The target is a DUF302 domain-containing protein from Acidilobus, possibly a single domain of it: MKKIAAEAREVVKEIRDLGYRCSEPEDVGDCLESYVELDDNVVRLVFLQPRYTDLILVKLTDEVSGCEEAIYSPRGLYVLANNPREAADAIISKAKMLIAKPRSGPS

The starting binder is a nanobody (VHH): QVQLQESGGGLVQAGGSLRLSCTYSGQSARNYAMGWFRQAPGKERETVATIISHGSFPQYADAVKGRFTISRDNAKDTVYLEMNSLKPEDTAVYYCASTRNLNRWRNADNWGQGTQVTVSS

Computed backbone of the complex, before any changes:
Amino acid sequence: MKKIAAEAREVVKEIRDLGYRCSEPEDVGDCLESYVELDDNVVRLVFLQPRYTDLILVKLTDEVSGCEEAIYSPRGLYVLANNPREAADAIISKAKMLIAKPRSGPS
Amino acid sequence: QVQLQESGGGLVQAGGSLRLSCTYSGQSARNYAMGWFRQAPGKERETVATIISHGSFPQYADAVKGRFTISRDNAKDTVYLEMNSLKPEDTAVYYCASTRNLNRWRNADNWGQGTQVTVSS
Repeated sequence: MKKIAAEAREVVKEIRDLGYRCSEPEDVGDCLESYVELDDNVVRLVFLQPRYTDLILVKLTDEVSGCEEAIYSPRGLYVLANNPREAADAIISKAKMLIAKPRSGPS
Repeated sequence: QVQLQESGGGLVQAGGSLRLSCTYSGQSARNYAMGWFRQAPGKERETVATIISHGSFPQYADAVKGRFTISRDNAKDTVYLEMNSLKPEDTAVYYCASTRNLNRWRNADNWGQGTQVTVSS
């Protein structure tokens, strides 16, 4: 958790440097999470610890659920990156894809 | 099943302040984002402010930025809306809502019954 928390803070800093509002990473029990704002939308970032690599692994989702449910959900996108700047770039790119999907249900 | 109950509405003079509260029951920790919405007579329900499950990352409608503050106290299972510098245009029924799907508040999972806020000139 300590190394992943430091990496998450660096990723969030890079996202902010790209011009996006992003929350400080927060330990919510079984995972570390942050939120990024894109236009009128919010995307949840779940930072994960890979077992056998030093790569940065982040789950992007529009669901506010427990860590285990978020990890196993078929919804969302993953980012795997070598460093915080690469992670931030990929996060923004994939977050835009995630929010581009049609919203469900008629109003 | 999550139940939401608003309180704190009332009559206030322009320039005044009110604090709305929304208590939620059946809550498991950290599962829902929360928001305040309002509906004036003859208008559609509109977003006022939203906040994520851990009380951070508030968002506000442009019309209320700088005047309203949303906050959340998970120890008390309550979300608050502090309303300052109230204007007659803020007159509406205020609703609390919760959702597990960010950005889909129109179809939020749970809604409260509403509390009337009336701002007189």

Residues are numbered sequentially along each chain, with no antibody numbering scheme. The site spans target strands carrying Tyr35, Glu37 and Val42, and loops that include Arg21 to Glu24 and Asp62 to Gly66. The binder's CDR2 lies over the Arg21 and Tyr35 side, while CDR3 reaches Val42, Asp62 and Val64.

Every structure and binding outcome here is a prediction, with no measured affinity behind it. Each trial makes substitutions in the binder and is compared with the parent sequence, the best design up to that point.

## Trial 1: position 101

Asn101 in CDR3 only grazes the target's Asp62 and Glu63. What does tyrosine in place of Asn101 do?

Prediction: Computed binding is essentially unchanged, and the parent sequence stays. The ring rests against the target's Glu63 and Arg75, but the binder's His54 loses touch with target Glu26, perhaps offsetting the gain.

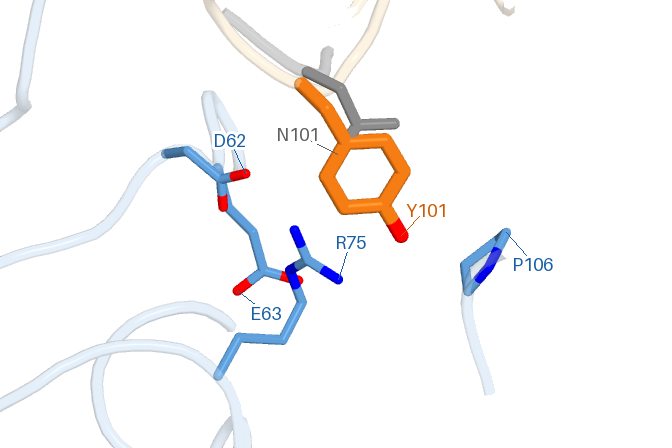
Tyrosine (new, orange) in place of Asn101 (old, gray), with the target's Asp62, Glu63 and Arg75 in blue. These views use one predicted model apiece and draw its polar contacts as dashes; the description keeps to bonds found in a majority of the models.

## Trial 2: position 31

Asn31 in CDR1 brushes the target's Val64, Ser65 and Gly66. How does aspartate in place of Asn31 fare?

Prediction: Predicted affinity holds about level, so the substitution is not kept. The similarly sized aspartate still only skims target Val64 and Gly66, probably too distant for its charge to matter.

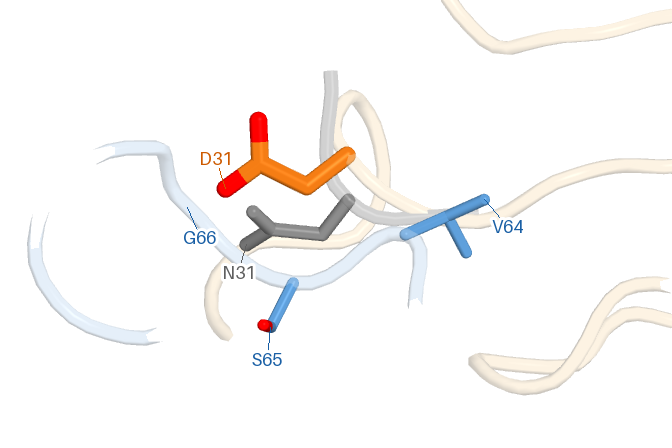
Aspartate in place of Asn31, beside target Val64, Ser65 and Gly66.

## Trial 3: positions 31 and 57

Phe57 in CDR2 covers the target's Arg21 to Ser23, Tyr35 to Glu37, and Val42, while Asn31 sits lightly by the Ser65 loop. What follows from isoleucine in place of Asn31 and histidine in place of Phe57?

Prediction: Computed binding goes down sharply, with no reliable model of the complex, and both are dropped. A smaller, more polar ring may cover that broad patch poorly, though the isoleucine could also contribute.

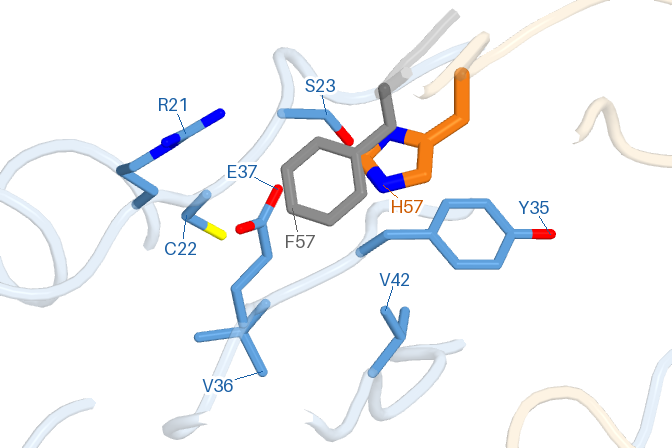
Histidine in place of Phe57, with target Arg21, Tyr35, Glu37 and Val42.

## Trial 4: positions 52, 57, 102 and 103

Ile52, Phe57 and Leu102 all touch the target's Tyr35. Leu102 also forms a backbone hydrogen bond with target Asp62, and Asn103 bonds to the backbone of target Val42. What happens with methionine in place of Ile52, valine in place of Phe57, proline in place of Leu102 and leucine in place of Asn103?

Prediction: The design is predicted to bind far more weakly, has no dependable placement, and is discarded. Valine lacks the ring, proline the backbone NH, and leucine the polar amide. Any of these losses could matter, as could the methionine.

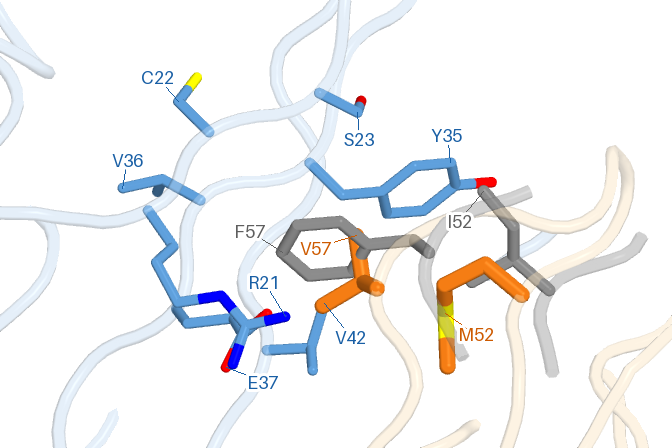
Valine in place of Phe57 and methionine in place of Ile52, near target Tyr35 and Val42.

## Trial 5: positions 58 and 101

Pro58 hydrogen-bonds through its backbone to the target's Arg21, and Asn101 grazes target Asp62 and Glu63. What comes of alanine in place of Pro58 with tyrosine in place of Asn101?

Prediction: Predicted binding is improved, and both substitutions enter the parent sequence. Ala58 keeps the backbone bond, Tyr101 meets target Glu63 and Arg75, and the binder's Gln59 now touches target Val42. Tyrosine alone makes no difference in trial 1, so the alanine or the pairing seems responsible, perhaps by letting CDR2 settle differently.

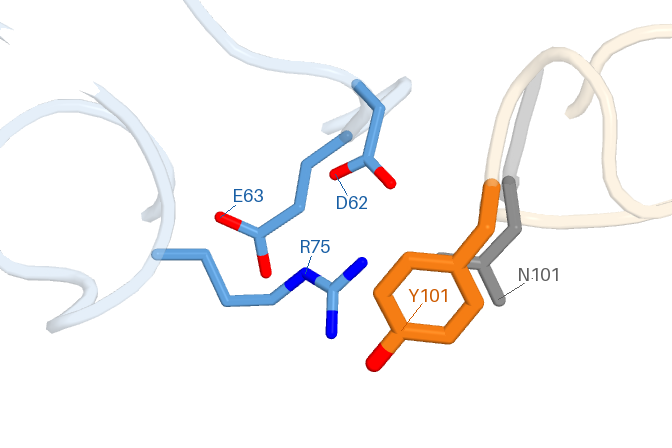
Tyrosine in place of Asn101, with target Asp62, Glu63 and Arg75.

## Trial 6: position 52

Ile52 in CDR2 leans against the target's Tyr35. What is the effect of threonine in place of Ile52?

Prediction: Predicted affinity rises, and Thr52 is carried forward. It touches the same Tyr35, so the contacts leave the gain unexplained. A smaller side chain that is still branched near the backbone may fit more comfortably.

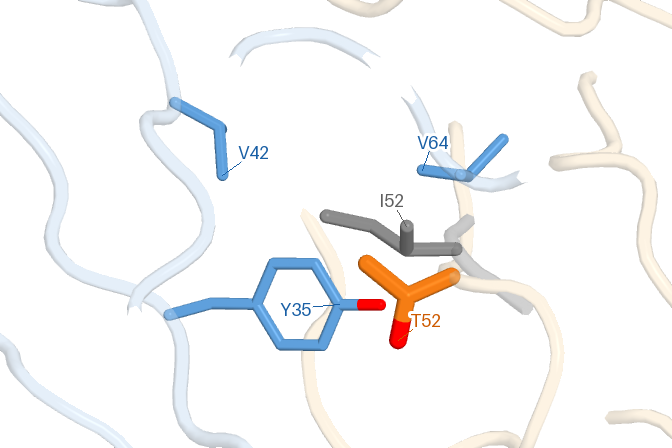
Threonine in place of Ile52, with target Tyr35, Val42 and Val64.

## Trial 7: positions 52 and 58

Thr52 touches the target's Tyr35, and Ala58 holds the backbone bond to target Arg21. How does the binder respond to asparagine in place of Thr52 and isoleucine in place of Ala58?

Prediction: Predicted binding is greatly reduced, and neither is retained. Asn52 hydrogen-bonds to Tyr35, but position 58 lets go of the target. The binder's Phe57 also loses target Arg21 and Cys22, and Gln59 loses its bond to target Glu37. This stretch of CDR2 appears to shift, and either substitution could be the cause.

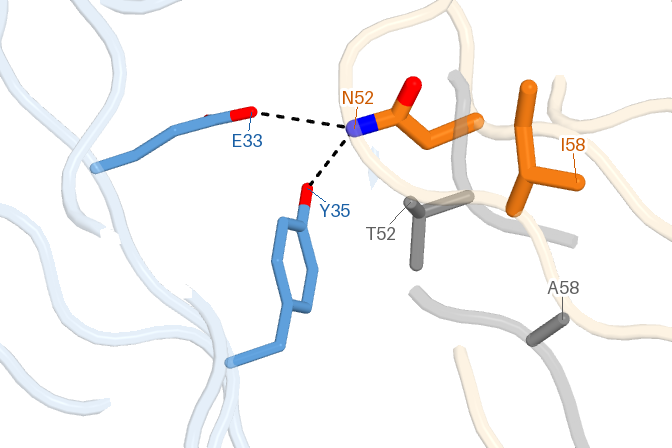
Asparagine in place of Thr52 and isoleucine in place of Ala58, with target Glu33 and Tyr35.

## Trial 8: position 52

With Thr52 resting on the target's Tyr35, what does aspartate in place of Thr52 do?

Prediction: Computed binding goes down, so threonine stays. Aspartate keeps the Tyr35 contact but brings a negative charge close to target Glu33. That repulsion probably outweighs gains elsewhere, including a salt bridge from the binder's Arg100 to target Glu69.

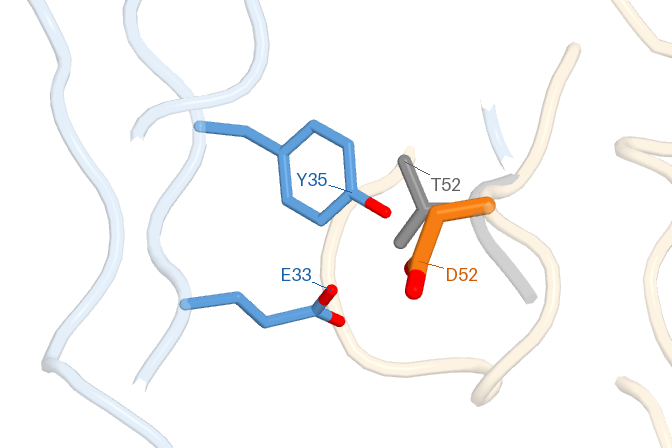
Aspartate in place of Thr52, with target Glu33 and Tyr35.

## Trial 9: positions 59 and 99

Gln59 hydrogen-bonds to the target's Glu37 and the backbone of Asp40, and touches Val42. Thr99 just reaches target Val64. What results from proline in place of Gln59 and isoleucine in place of Thr99?

Prediction: Predicted affinity falls steeply, no trustworthy complex emerges, and the pair is set aside. Proline cannot supply glutamine's hydrogen bonds and may distort the backbone. It is the likelier cause, though it is not tested alone.

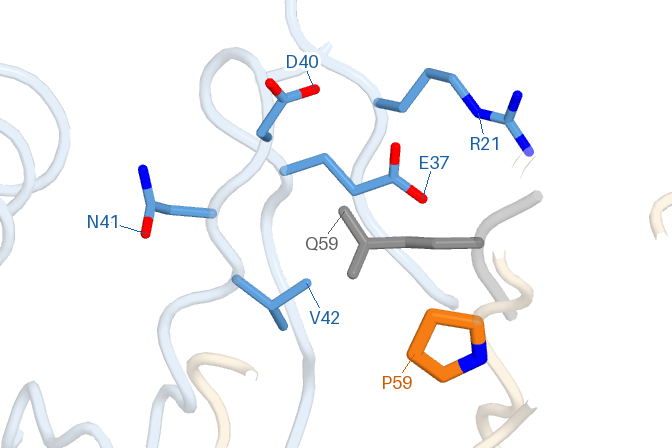
Proline in place of Gln59, with target Glu37, Asp40 and Val42.

## Trial 10: positions 28, 31, 55 and 99

Ser28 and Gly55 make no lasting contact with the target, Asn31 touches target Ser65, and Thr99 grazes target Val64. What happens with glycine in place of Ser28, aspartate in place of Asn31, proline in place of Gly55 and valine in place of Thr99?

Prediction: This design is predicted to bind more tightly and becomes the parent sequence. Pro55 lies against the target's Glu26, Glu33, Ser34 and Tyr35, and Asp31 adds a hydrogen bond to the backbone of target Gly66. Gly28 stays clear, and Val99 remains marginal. Proline may fill empty space and stiffen CDR2, but the credit cannot be assigned to any one substitution.

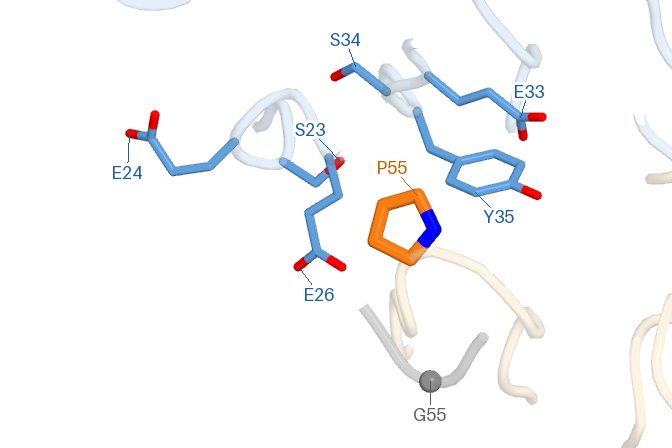
Proline in place of Gly55, with the old binder laid onto the new pose, near target Glu26, Glu33, Ser34 and Tyr35.

## Trial 11: position 57

Phe57 now contacts the target's Arg21, Cys22, Ser23, Tyr35, Glu37 and Val42. How does tyrosine in place of Phe57 compare?

Prediction: Computed binding drops a long way, and phenylalanine is kept. Tyrosine hydrogen-bonds to Glu37 but leaves Arg21 and Cys22. The binder's Ala58 and Gln59 also lose their bonds to target Arg21 and Glu37. Accommodating the hydroxyl seems to displace the ring and its neighbours, so the new bond costs more than it gives.

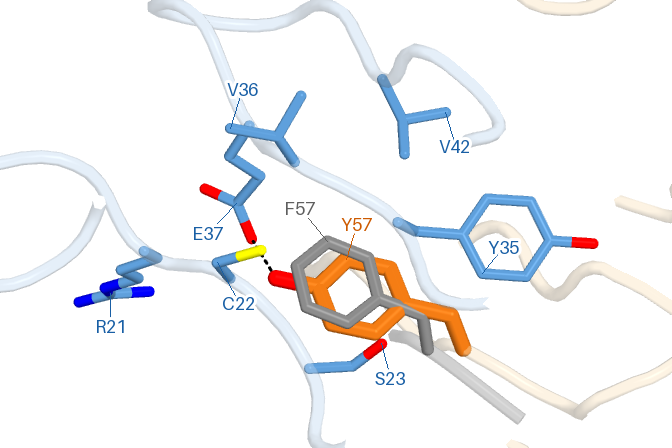
Tyrosine in place of Phe57, with target Arg21, Cys22, Tyr35 and Glu37.

## Trial 12: position 102

Leu102 nestles among the target's Tyr35, Val42, Val43, Asp62 and Val64, bonding backbone to backbone with Asp62. What changes with isoleucine in place of Leu102?

Prediction: Predicted binding is reduced, and leucine remains. Isoleucine preserves the backbone bond and most contacts but misses Val43. Because it branches closer to the backbone, it probably fills this largely hydrophobic pocket less well.

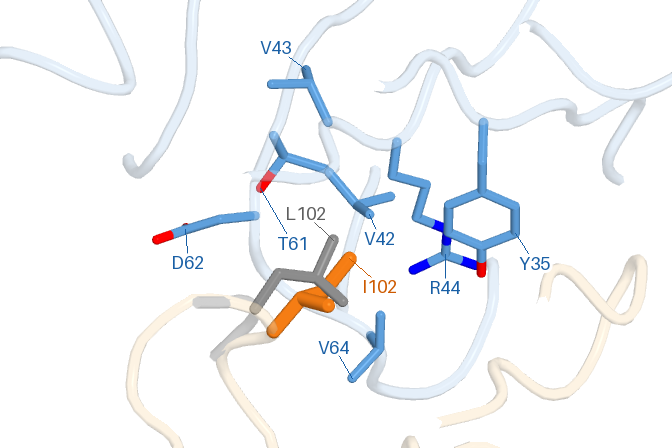
Isoleucine in place of Leu102, among target Tyr35, Val42, Val43 and Val64.

## Trial 13: positions 52 and 100 to 102

Thr52 touches the target's Tyr35, Arg100 bonds to the backbone of target Val64, Tyr101 lies on target Asp62, Glu63 and Arg75, and Leu102 fills the pocket. What follows from serine in place of Thr52, leucine in place of Arg100, and phenylalanine in place of both Tyr101 and Leu102?

Prediction: Predicted affinity falls heavily, the binder's position becomes uncertain, and nothing is kept. A ring at 102 may be too bulky, and losing arginine may weaken attraction to this acidic surface, but the effects cannot be separated.

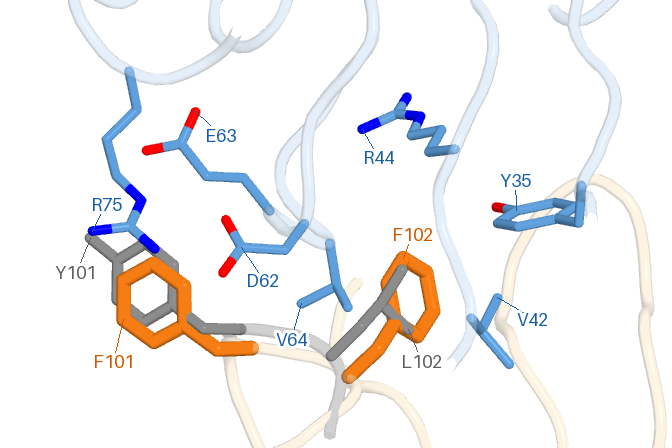
Phenylalanine in place of Leu102 and Tyr101, with target Tyr35, Val42, Asp62 and Arg75.

## Trial 14: positions 57 and 102

Phe57 and Leu102 both press against the target's Tyr35 and Val42, with acidic residues nearby. What does arginine in place of both Phe57 and Leu102 do?

Prediction: The binder is predicted to bind much more weakly, with no credible docked structure, so the parent sequence stands. Long, charged side chains probably cannot replace the nonpolar contact, although neither arginine is tested alone.

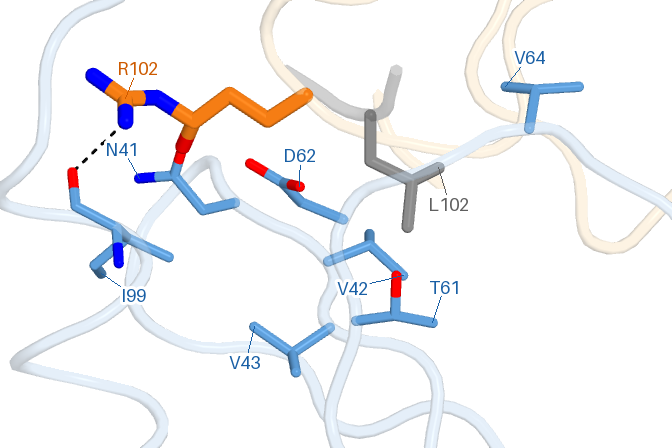
Arginine in place of Leu102, with target Val42, Val43, Asp62 and Val64.

## Trial 15: positions 102 and 109

Leu102 occupies the pocket by the target's Val42 and Val43, while Asp109 in CDR3 has no regular target partner. How does isoleucine in place of Leu102 fare alongside glycine in place of Asp109?

Prediction: Computed binding goes down, and both are left behind. Ile102 again misses Val43, and Gly109 stays off the target. Salt bridges from the binder's Arg100 to target Glu63 and Glu69 do not compensate. As in trial 12, the isoleucine is the likely cause.

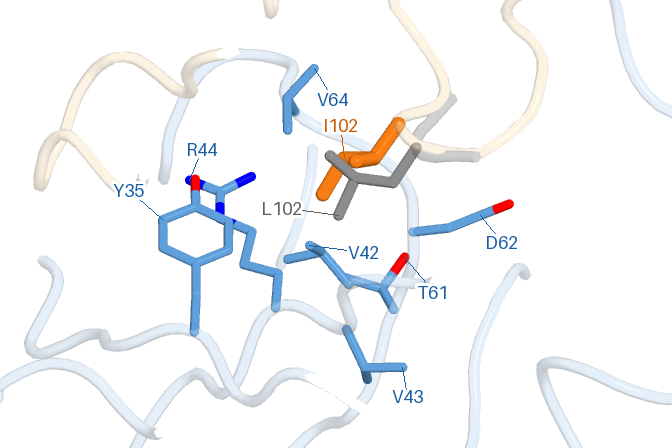
Isoleucine in place of Leu102, with target Val42, Val43, Asp62 and Val64.

## Trial 16: position 31

Asp31 touches the target's Ser65 and hydrogen-bonds to the backbone of Gly66. What is the effect of lysine in place of Asp31?

Prediction: Predicted affinity falls, so aspartate stays. Lysine touches Gly66 but gives up the bond and the Ser65 contact. A short hydrogen-bond acceptor seems to suit this spot, which would also fit asparagine and aspartate performing alike in trial 2.

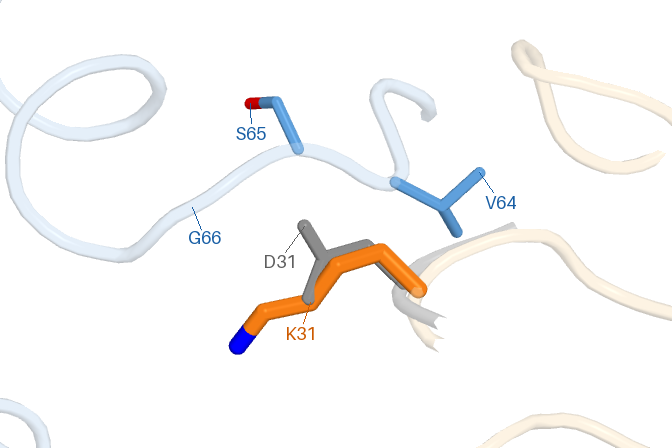
Lysine in place of Asp31, beside target Val64, Ser65 and Gly66.

## Trial 17: positions 99 and 101

Val99 skims the target's Val64, and Tyr101 lies on target Asp62, Glu63 and Arg75. What happens with threonine in place of Val99 and asparagine in place of Tyr101?

Prediction: Predicted binding is reduced, and the parent sequence is retained. Thr99 makes the same faint contact, while Asn101 loses Arg75 and only brushes the acidic pair. The binder's Leu102 slips off target Val43, and its Arg104 nears the like-charged target Arg103. Losing the ring is the more plausible cause.

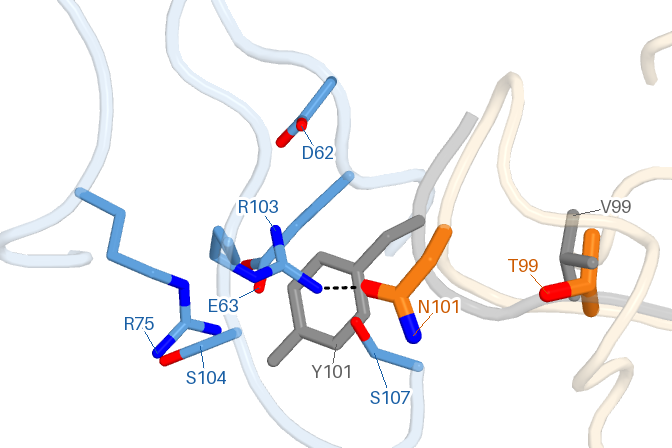
Asparagine in place of Tyr101 and threonine in place of Val99, with target Asp62, Glu63, Arg75 and Arg103.

## Trial 18: position 101

Given Tyr101's contacts with the target's Asp62, Glu63 and Arg75, what does asparagine in place of Tyr101 do by itself?

Prediction: The design is predicted to bind more weakly, so tyrosine stays. Asn101 hydrogen-bonds to Asp62, but the ring's contacts vanish and the binder's Leu102 again loses target Val43. Tyrosine may help seat its neighbour. Since it is neutral in trial 1, its value appears to depend on the surrounding sequence.

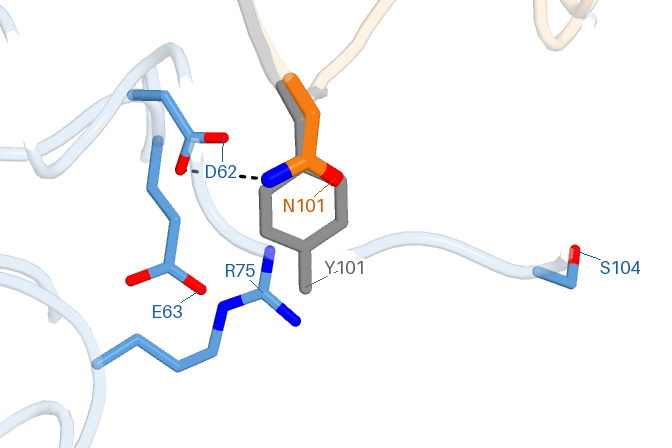
Asparagine in place of Tyr101, with target Asp62, Glu63 and Arg75.

## The resulting design

The best design overall is the one from trial 10: QVQLQESGGGLVQAGGSLRLSCTYSGQGARDYAMGWFRQAPGKERETVATITSHPSFAQYADAVKGRFTISRDNAKDTVYLEMNSLKPEDTAVYYCASVRYLNRWRNADNWGQGTQVTVSS

It differs from the start by Gly28, Asp31, Thr52, Pro55, Ala58, Val99 and Tyr101. It is predicted to bind far more tightly, and its interface is modelled with confidence.

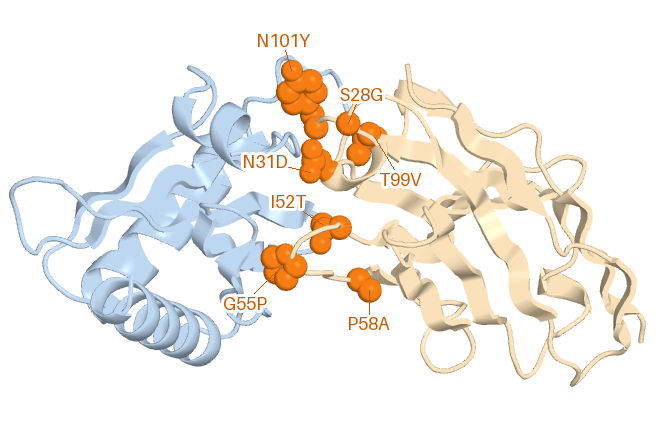
The final complex, with the target pale blue, the binder pale orange and side chains that differ from the start as orange spheres.

## What this target wants

The predictions favor a nonpolar core over the target's Tyr35 and Val42, supplied by the binder's Phe57 and Leu102. Shape matters at both, since even tyrosine at 57 or isoleucine at 102 lowers computed binding. Beside them, the predictions favor small, uncharged threonine at 52, tyrosine at 101 against target Glu63 and Arg75, and a short acceptor such as aspartate at 31. Pro55 and Ala58 belong to designs with improved predicted binding, though neither is tested alone.

The favored model also keeps a rim of hydrogen bonds from binder to target: His54 to Tyr35, Ala58 to Arg21, Gln59 to Glu37, Arg100 to Val64, Leu102 to Asp62 and Asn103 to Val42. The predictions argue against a negative charge at 52 near target Glu33, lysine at 31, and new hydrogen bonds gained at the expense of close packing. Less certainly, because they appear only in combinations, they also disfavor arginine in the core and proline at 59 or 102.